# Side-chain changes in a nanobody against a PadR family regulator

The target is a PadR family transcriptional regulator from Thermoprotei.

Target sequence: MAYQRLVKKMTIENLWMYILRLLVEKPMYGGEIIQALRERFGIKSAAVTIYVVLYRMEREGLIKKVKEDKKRGKRDGRAYYKPTIKGIKTLEQGLEFIKSTYMKLQVGEKDVNEIQR

Starting nanobody, numbered sequentially along the chain: QVKLEESGGGSVQTGGSLRLTCAASGRTYMVRGYGWFRQAPGKEREFVSGIRVKSGSTGYADSVKGRFTISRDNAKNTVDLQMNSLKPEDTAIYYCAATLYGGDDWDEDDFAYWGQGTQVTVSS

Computed backbone of the complex, before any changes:
Amino acid sequence: MAYQRLVKKMTIENLWMYILRLLVEKPMYGGEIIQALRERFGIKSAAVTIYVVLYRMEREGLIKKVKEDKKRGKRDGRAYYKPTIKGIKTLEQGLEFIKSTYMKLQVGEKDVNEIQR
Amino acid sequence: QVKLEESGGGSVQTGGSLRLTCAASGRTYMVRGYGWFRQAPGKEREFVSGIRVKSGSTGYADSVKGRFTISRDNAKNTVDLQMNSLKPEDTAIYYCAATLYGGDDWDEDDFAYWGQGTQVTVSS
């Protein structure tokens, strides 16, 4: 119930964080992203879902496609993605939010550090 | 959230050497690469050298290959650029930059954090 709802919100409904986390390491195409989400984060998602998320992320300016003249060594006809600076900063904001939320929800002596983000 | 501070700039005669140091602080565990860029008066800023944190892989602009060496000290969170055989054409403001992007290219657009710059002047 509540826990499963949290897991869904933190994973399937916010795949952008995990996708950006992957793309900061290297450019990837959709198939690589699907495989890496499973292997590294245990996240299983349909391919159509990943394409929808990639489309939204691109329209939001979080990622961009690698241009043909910058695809040296990757001439397989696939669309490769890389993060934008906006995407990287947005991921940093998301990670800071998660850390801050964890610290605020933590029981005990950590309660006094609520000013940290 | 990553702060970068350059040092080691100055004036030197043609053929001389300088060592630039970039000190990184803040959330440096997220950094995947460091780069040195430079901007001469009236010119666009250009890539000089870069180093990947995880692999240690380095890159150099053709104009500095064989003369400049980039290195990193993980314990001190510093990135150095040893500049040998300096030429008047190397005169510029040198910037340290950090990227959270780990791709193989050294595109300036991928660097989110920048230092204030340090002047290097090479006289004839």

All structures and binding outcomes here are computational predictions, not experimental measurements.

## 1. Y101H

Y101H is predicted to render the binder less potent at binding the target. In the parent, the best design so far, Tyr101 of CDR3 rests against the target's Val24, Pro27, Lys82 and Pro83. Histidine is smaller and more polar, so it probably covers this largely nonpolar surface less well. The mutant cannot be placed reliably on the target, and tyrosine stays.

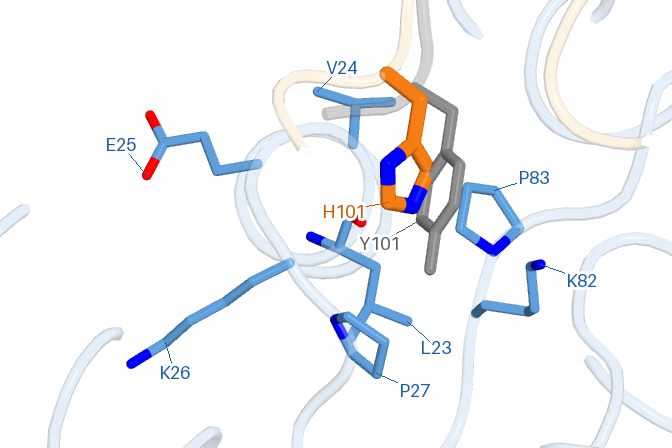
Y101H beside target Val24, Pro27, Lys82 and Pro83, with the old side chain in gray, the new one in orange and target residues in blue. Throughout, dashed lines are the polar contacts of just the one model drawn; the text follows the consensus of the predictions, so the two can differ.

## 2. D109K

In the presence of D109K, predicted binding appears diminished. Asp109 in CDR3 only grazes the target's Lys64 and Ile85, and the lysine mutant has no dependable binding geometry. Putting a positive charge next to Lys64 plausibly causes repulsion. The parent is kept.

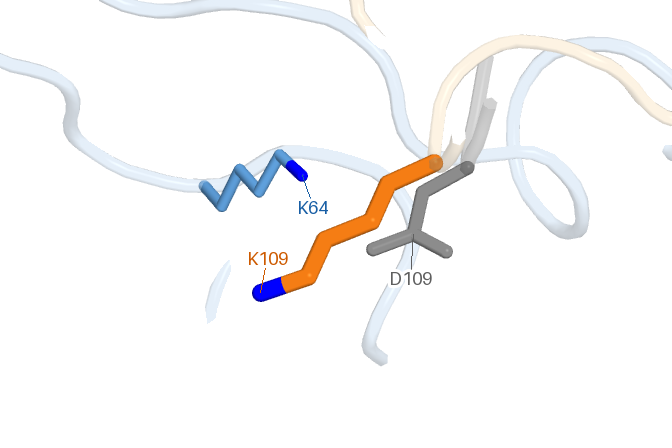
D109K near target Lys64.

## 3. G103T

The way I see it, G103T is a large loss for predicted binding. Gly103 in CDR3 skims the target from Val24 to Pro27, where a helix gives way to a loop. With threonine, no convincing complex emerges. A side chain branched close to the backbone may crowd this spot or disfavor a turn that glycine allows, so the parent stands.

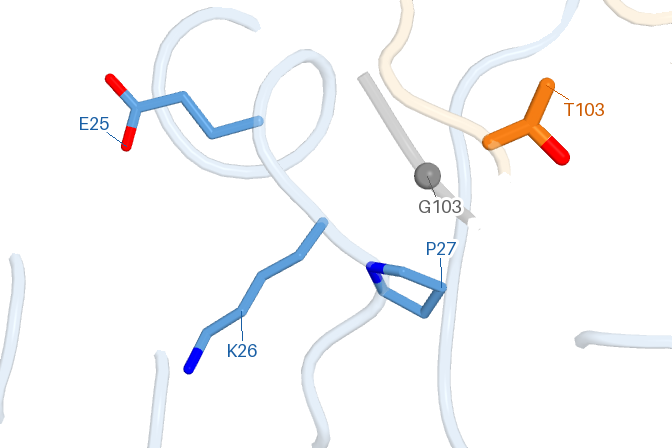
G103T alongside target Glu25, Lys26 and Pro27.

## 4. G102Y and D107E

Together, G102Y and D107E render the binder less potent in the prediction. In the parent's CDR3, Gly102 makes a backbone-to-backbone hydrogen bond with target Val24, and Asp107 forms a salt bridge with target Lys70. The mutant's position on the target is uncertain. Tyrosine could obstruct the close backbone approach, or the longer glutamate could misplace its charge, but the effects cannot be separated. Neither is kept.

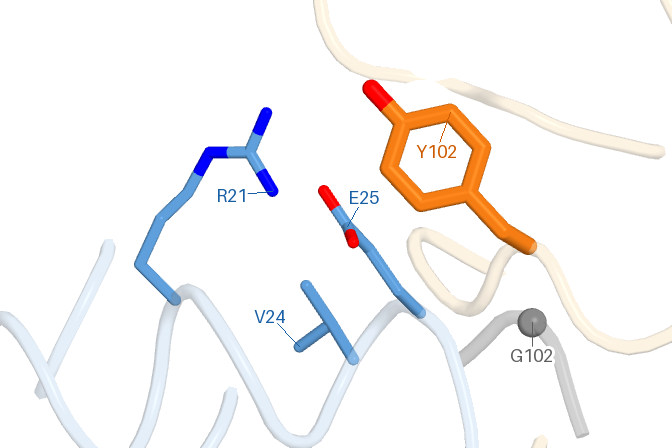
G102Y near target Arg21, Val24 and Glu25.

## 5. L100W and D109E

With L100W and D109E in CDR3, predicted binding appears enhanced. Leu100 lies against target Ile88, while the broader tryptophan also reaches Leu91 and Glu92 on the same helix. Glu109, longer than aspartate, turns a glancing contact with target Lys64 into a salt bridge.

Elsewhere, the binder's Gln1 gains a backbone hydrogen bond to target Glu92, its Met30 settles against target Arg21, and its Asp105 loses a salt bridge to target Lys82. Wider nonpolar coverage and better charge pairing could both contribute, so neither substitution gets sole credit. This mutant becomes the parent.

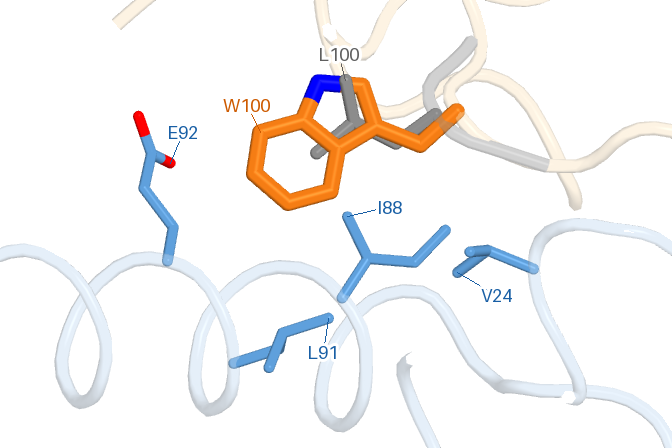
L100W among target Val24, Ile88, Leu91 and Glu92.

## 6. E109W

I read E109W as a large loss for predicted binding. It removes the salt bridge from Glu109 to target Lys64, and the mutant finds no reliable placement. A bulky, uncharged ring is probably a poor partner for this lysine. Taken with D109K, that suggests the position prefers an acid, and Glu109 stays.

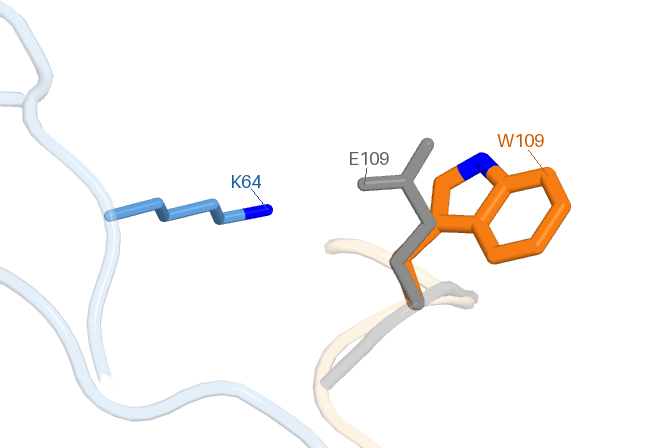
E109W next to target Lys64.

## 7. Y113H

Y113H is expected to render the binder less potent. Tyr113, at the end of CDR3, both leans on target Glu92 and hydrogen-bonds to it, whereas histidine makes only slight contact. Histidine can donate a hydrogen bond too, but it seems to lack the reach here. Tyrosine is retained.

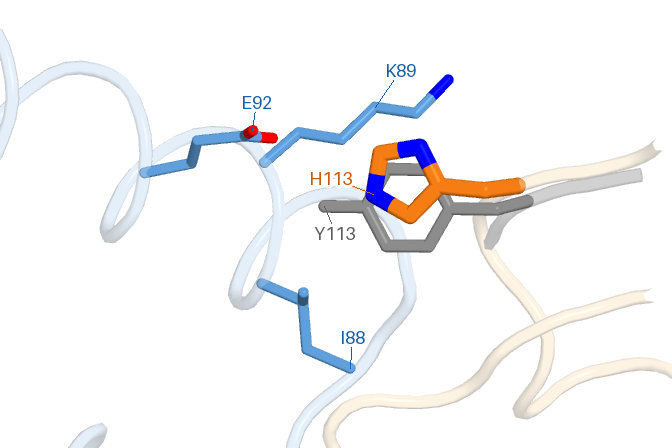
Y113H near target Ile88, Lys89 and Glu92.

## 8. D104P

In the presence of D104P, modelled binding appears enhanced. Asp104 in the parent's CDR3 forms a salt bridge with target Arg72, while proline has no persistent target contact. The binder's Met30 also loses its contact with target Arg21. These losses do not explain the gain, though proline may restrict the glycine-rich loop to a useful shape. D104P is carried forward.

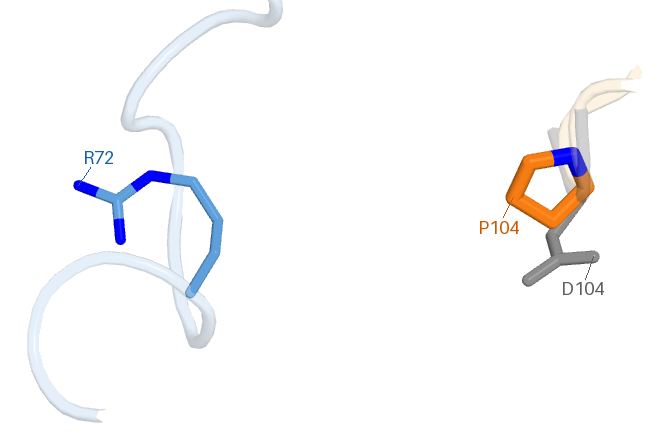
D104P with target Arg72.

## 9. G103W and Y113N

To my eye, G103W with Y113N is a loss for predicted binding. Where Gly103 brushes target Glu25 and Pro27, tryptophan lies against Lys26 and Pro27. The short Asn113, however, gives up tyrosine's hydrogen bond and packing with target Glu92.

In CDR1, Arg27 gains a salt bridge to target Glu92 and moves away from the like-charged Lys99, while Arg32 loses its packing and salt bridge with target Glu25. Y113H makes position 113 a reasonable suspect, but the effect of Trp103 alone is unknown. The parent is unchanged.

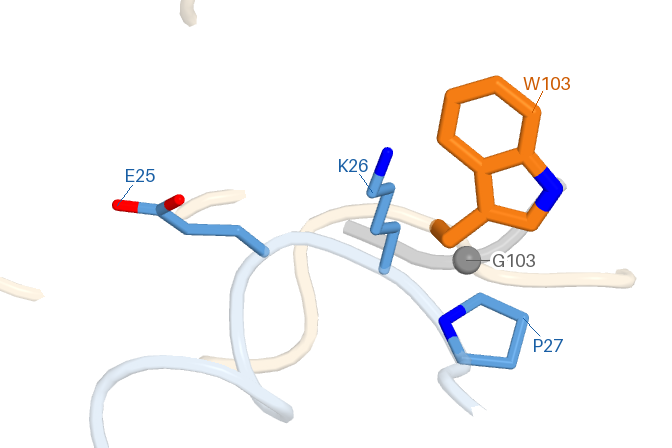
G103W beside target Glu25, Lys26 and Pro27.

## 10. E109F and A112M

E109F and A112M together render the binder less potent, as modelled. Glu109 bridges to both Lys64 and Lys82 of the target in this parent, and phenylalanine leaves only a light touch on target Ile85. Nearby in CDR3, Ala112 grazes target Ile85, Ile88 and Lys89, whereas methionine presses on Ile88. The binder's Tyr113 also stops packing against target Glu92. The lost charge pairs probably outweigh the added nonpolar contact, although neither substitution is tested alone. Both are dropped.

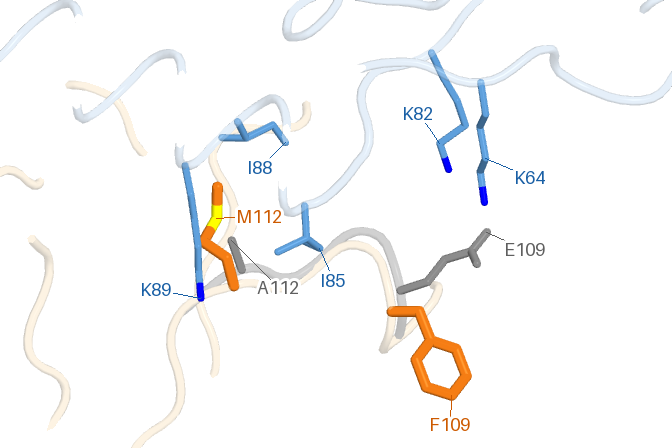
E109F and A112M with target Lys64, Lys82, Ile85, Ile88 and Lys89.

## 11. R32F and Y101M

With R32F and Y101M, predicted binding appears greatly diminished. Arg32 in CDR1 lies against target Val24 and Glu25 and forms a salt bridge with the latter, despite sitting close to the positive Arg21. Phenylalanine cannot make that bridge, and methionine lacks the flat ring that Tyr101 lays on target Val24, Pro27, Lys82 and Pro83. Either change could be responsible, and the complex is too uncertain to show new contacts. The parent is kept.

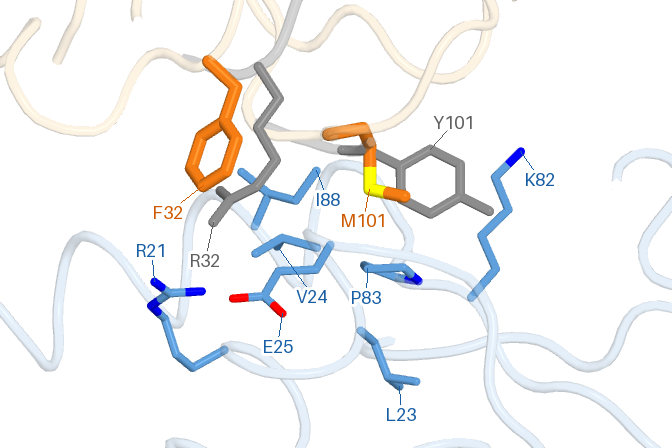
R32F and Y101M around target Arg21, Val24, Glu25, Lys82 and Pro83.

## 12. D105T

The way I see it, D105T is a loss for predicted binding. Neither the parent's Asp105 nor the threonine holds a lasting contact with the target, so the contacts offer no explanation. Aspartate may support the shape of CDR3, or add general attraction to a lysine-rich surface. It stays.

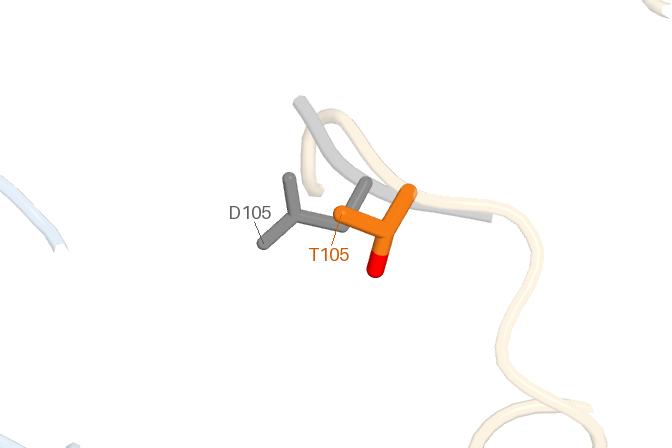
D105T, with no target residue close enough to be drawn.

## 13. D110A

D110A is predicted to render the binder less potent. Asp110 in CDR3 forms a salt bridge with target Lys82, while alanine merely brushes Ile85 and Ile88. The binder's Glu109 loses its own bridge to Lys82 as well.

Other binder residues adjust: Asp105 pairs with target Lys82, Asp107 pairs with Lys64, and Trp100 reaches Val24. These contacts apparently fail to compensate, which suggests that it matters which acid meets each lysine. Asp110 is retained.

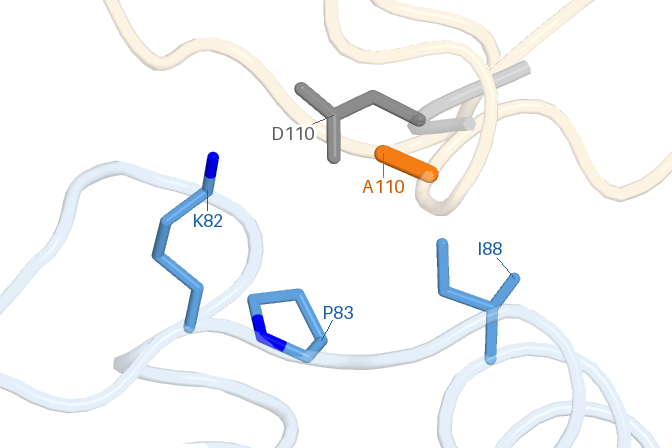
D110A near target Lys82, Pro83 and Ile88.

## 14. W100F

In the presence of W100F, computed binding appears diminished. In this parent, Trp100 spans target Ile88, Leu91, Glu92 and Leu95. The smaller phenylalanine keeps Ile88 and Glu92 but misses both leucines.

The binder's Arg32 also loses its packing and salt bridge with target Glu25, and Asp105 and Asp107 replace Glu109 at target Lys82. Aromatic character alone seems insufficient, with the full width of tryptophan needed to cover this helix face. Trp100 stays.

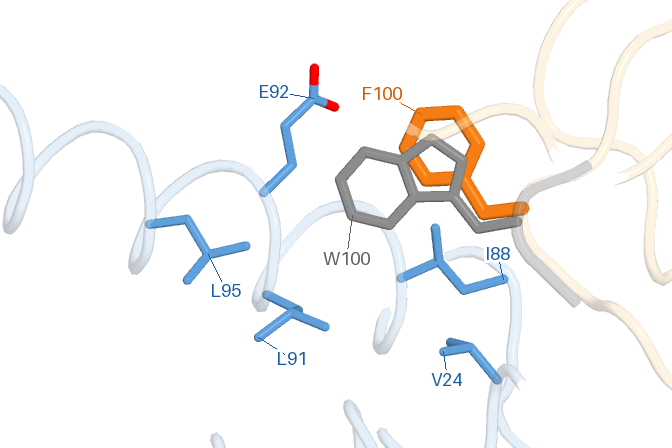
W100F against target Val24, Ile88, Leu91, Glu92 and Leu95.

## 15. R32I

I count R32I as a loss for predicted binding. Isoleucine removes the like-charge pairing with target Arg21, but it also abandons Glu25 and only skims Val24. The binder's Tyr113 loses its packing on target Glu92 too. Arginine's long side chain and charged tip appear to be worth more than any repulsion they cost, so the parent stands.

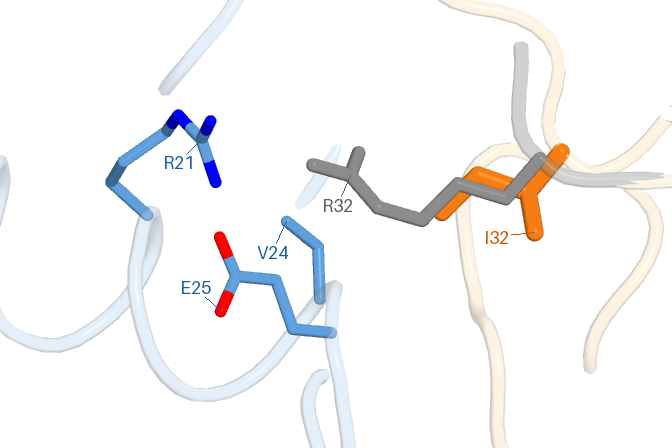
R32I near target Arg21, Val24 and Glu25.

## 16. G33M

G33M is predicted to render the binder much more potent. Neither glycine nor methionine at this CDR1 position keeps a contact with the target. Elsewhere, the binder's Pro104 now rests on target Pro27 and its Ala112 on target Ile88, while Arg32 loses its salt bridge with target Glu25.

The effect is presumably indirect: methionine may fill space within the nanobody and brace CDR3, though the contacts do not establish that. This mutant becomes the parent.

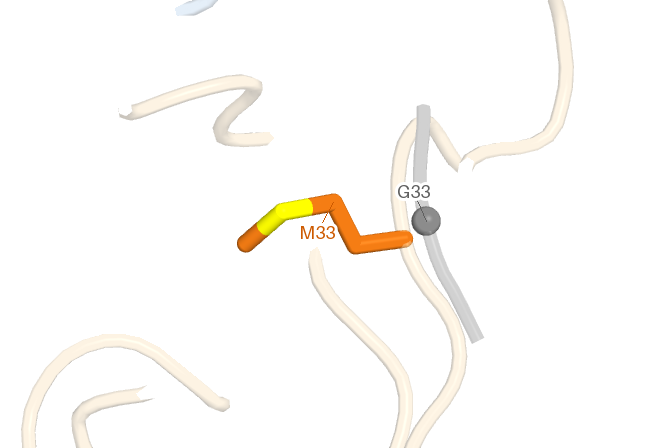
G33M, with no target residue near enough to be shown.

## 17. Y101R

With Y101R, predicted binding appears greatly diminished. Tyr101 still covers target Val24, Pro27, Lys82 and Pro83 in the parent, and the arginine mutant has no trustworthy placement. It trades a ring for a flexible, positive side chain beside Lys82, probably costing packing and adding repulsion. Tyrosine is kept.

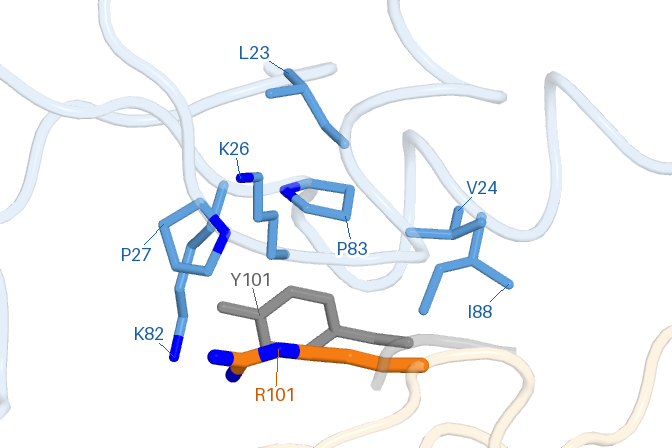
Y101R amid target Val24, Lys26, Pro27, Lys82 and Pro83.

## The best design and what the target prefers

The best design is mutant 16, which carries G33M, L100W, D104P and D109E. It is predicted to bind far better than the starting nanobody, and its interface is modelled with confidence.

Final sequence: QVKLEESGGGSVQTGGSLRLTCAASGRTYMVRMYGWFRQAPGKEREFVSGIRVKSGSTGYADSVKGRFTISRDNAKNTVDLQMNSLKPEDTAIYYCAATWYGGPDWDEEDFAYWGQGTQVTVSS

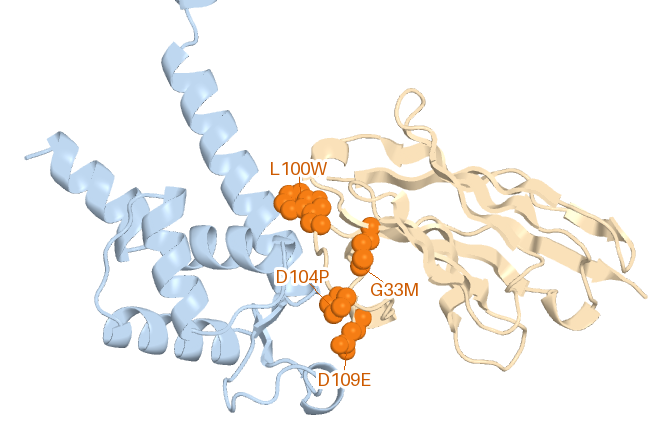
The final complex, with the target in pale blue, the binder in pale orange and side chains that differ from the start as orange spheres.

The predictions favor large aromatics at the center of the interface: Trp100 across the target's Ile88, Leu91, Glu92 and Leu95, and Tyr101 on its Val24, Pro27, Lys82 and Pro83. Beside them, the binder keeps Gly102, whose backbone bonds to target Val24, and Gly103.

They also favor acids facing the target's lysines, with Asp107 at Lys70, Glu109 at Lys64 and Lys82, and Asp110 at Lys82. Target Glu92 takes hydrogen bonds from the binder's Tyr113 and Gln1. In CDR1, Arg27 pairs with target Glu96, and the long Arg32 lies along target Val24 and Glu25. Residues with little direct contact matter too, as Met33, Pro104 and Asp105 are each preferred, possibly for their effect on loop shape.

The changes to avoid, according to these predictions, are smaller side chains at binder positions 100 and 113, replacing Tyr101, threonine at 103, and nonpolar substitutes for Arg32, Glu109 or Asp110. Positive charges near the target's Lys64 and Lys82 also fare poorly.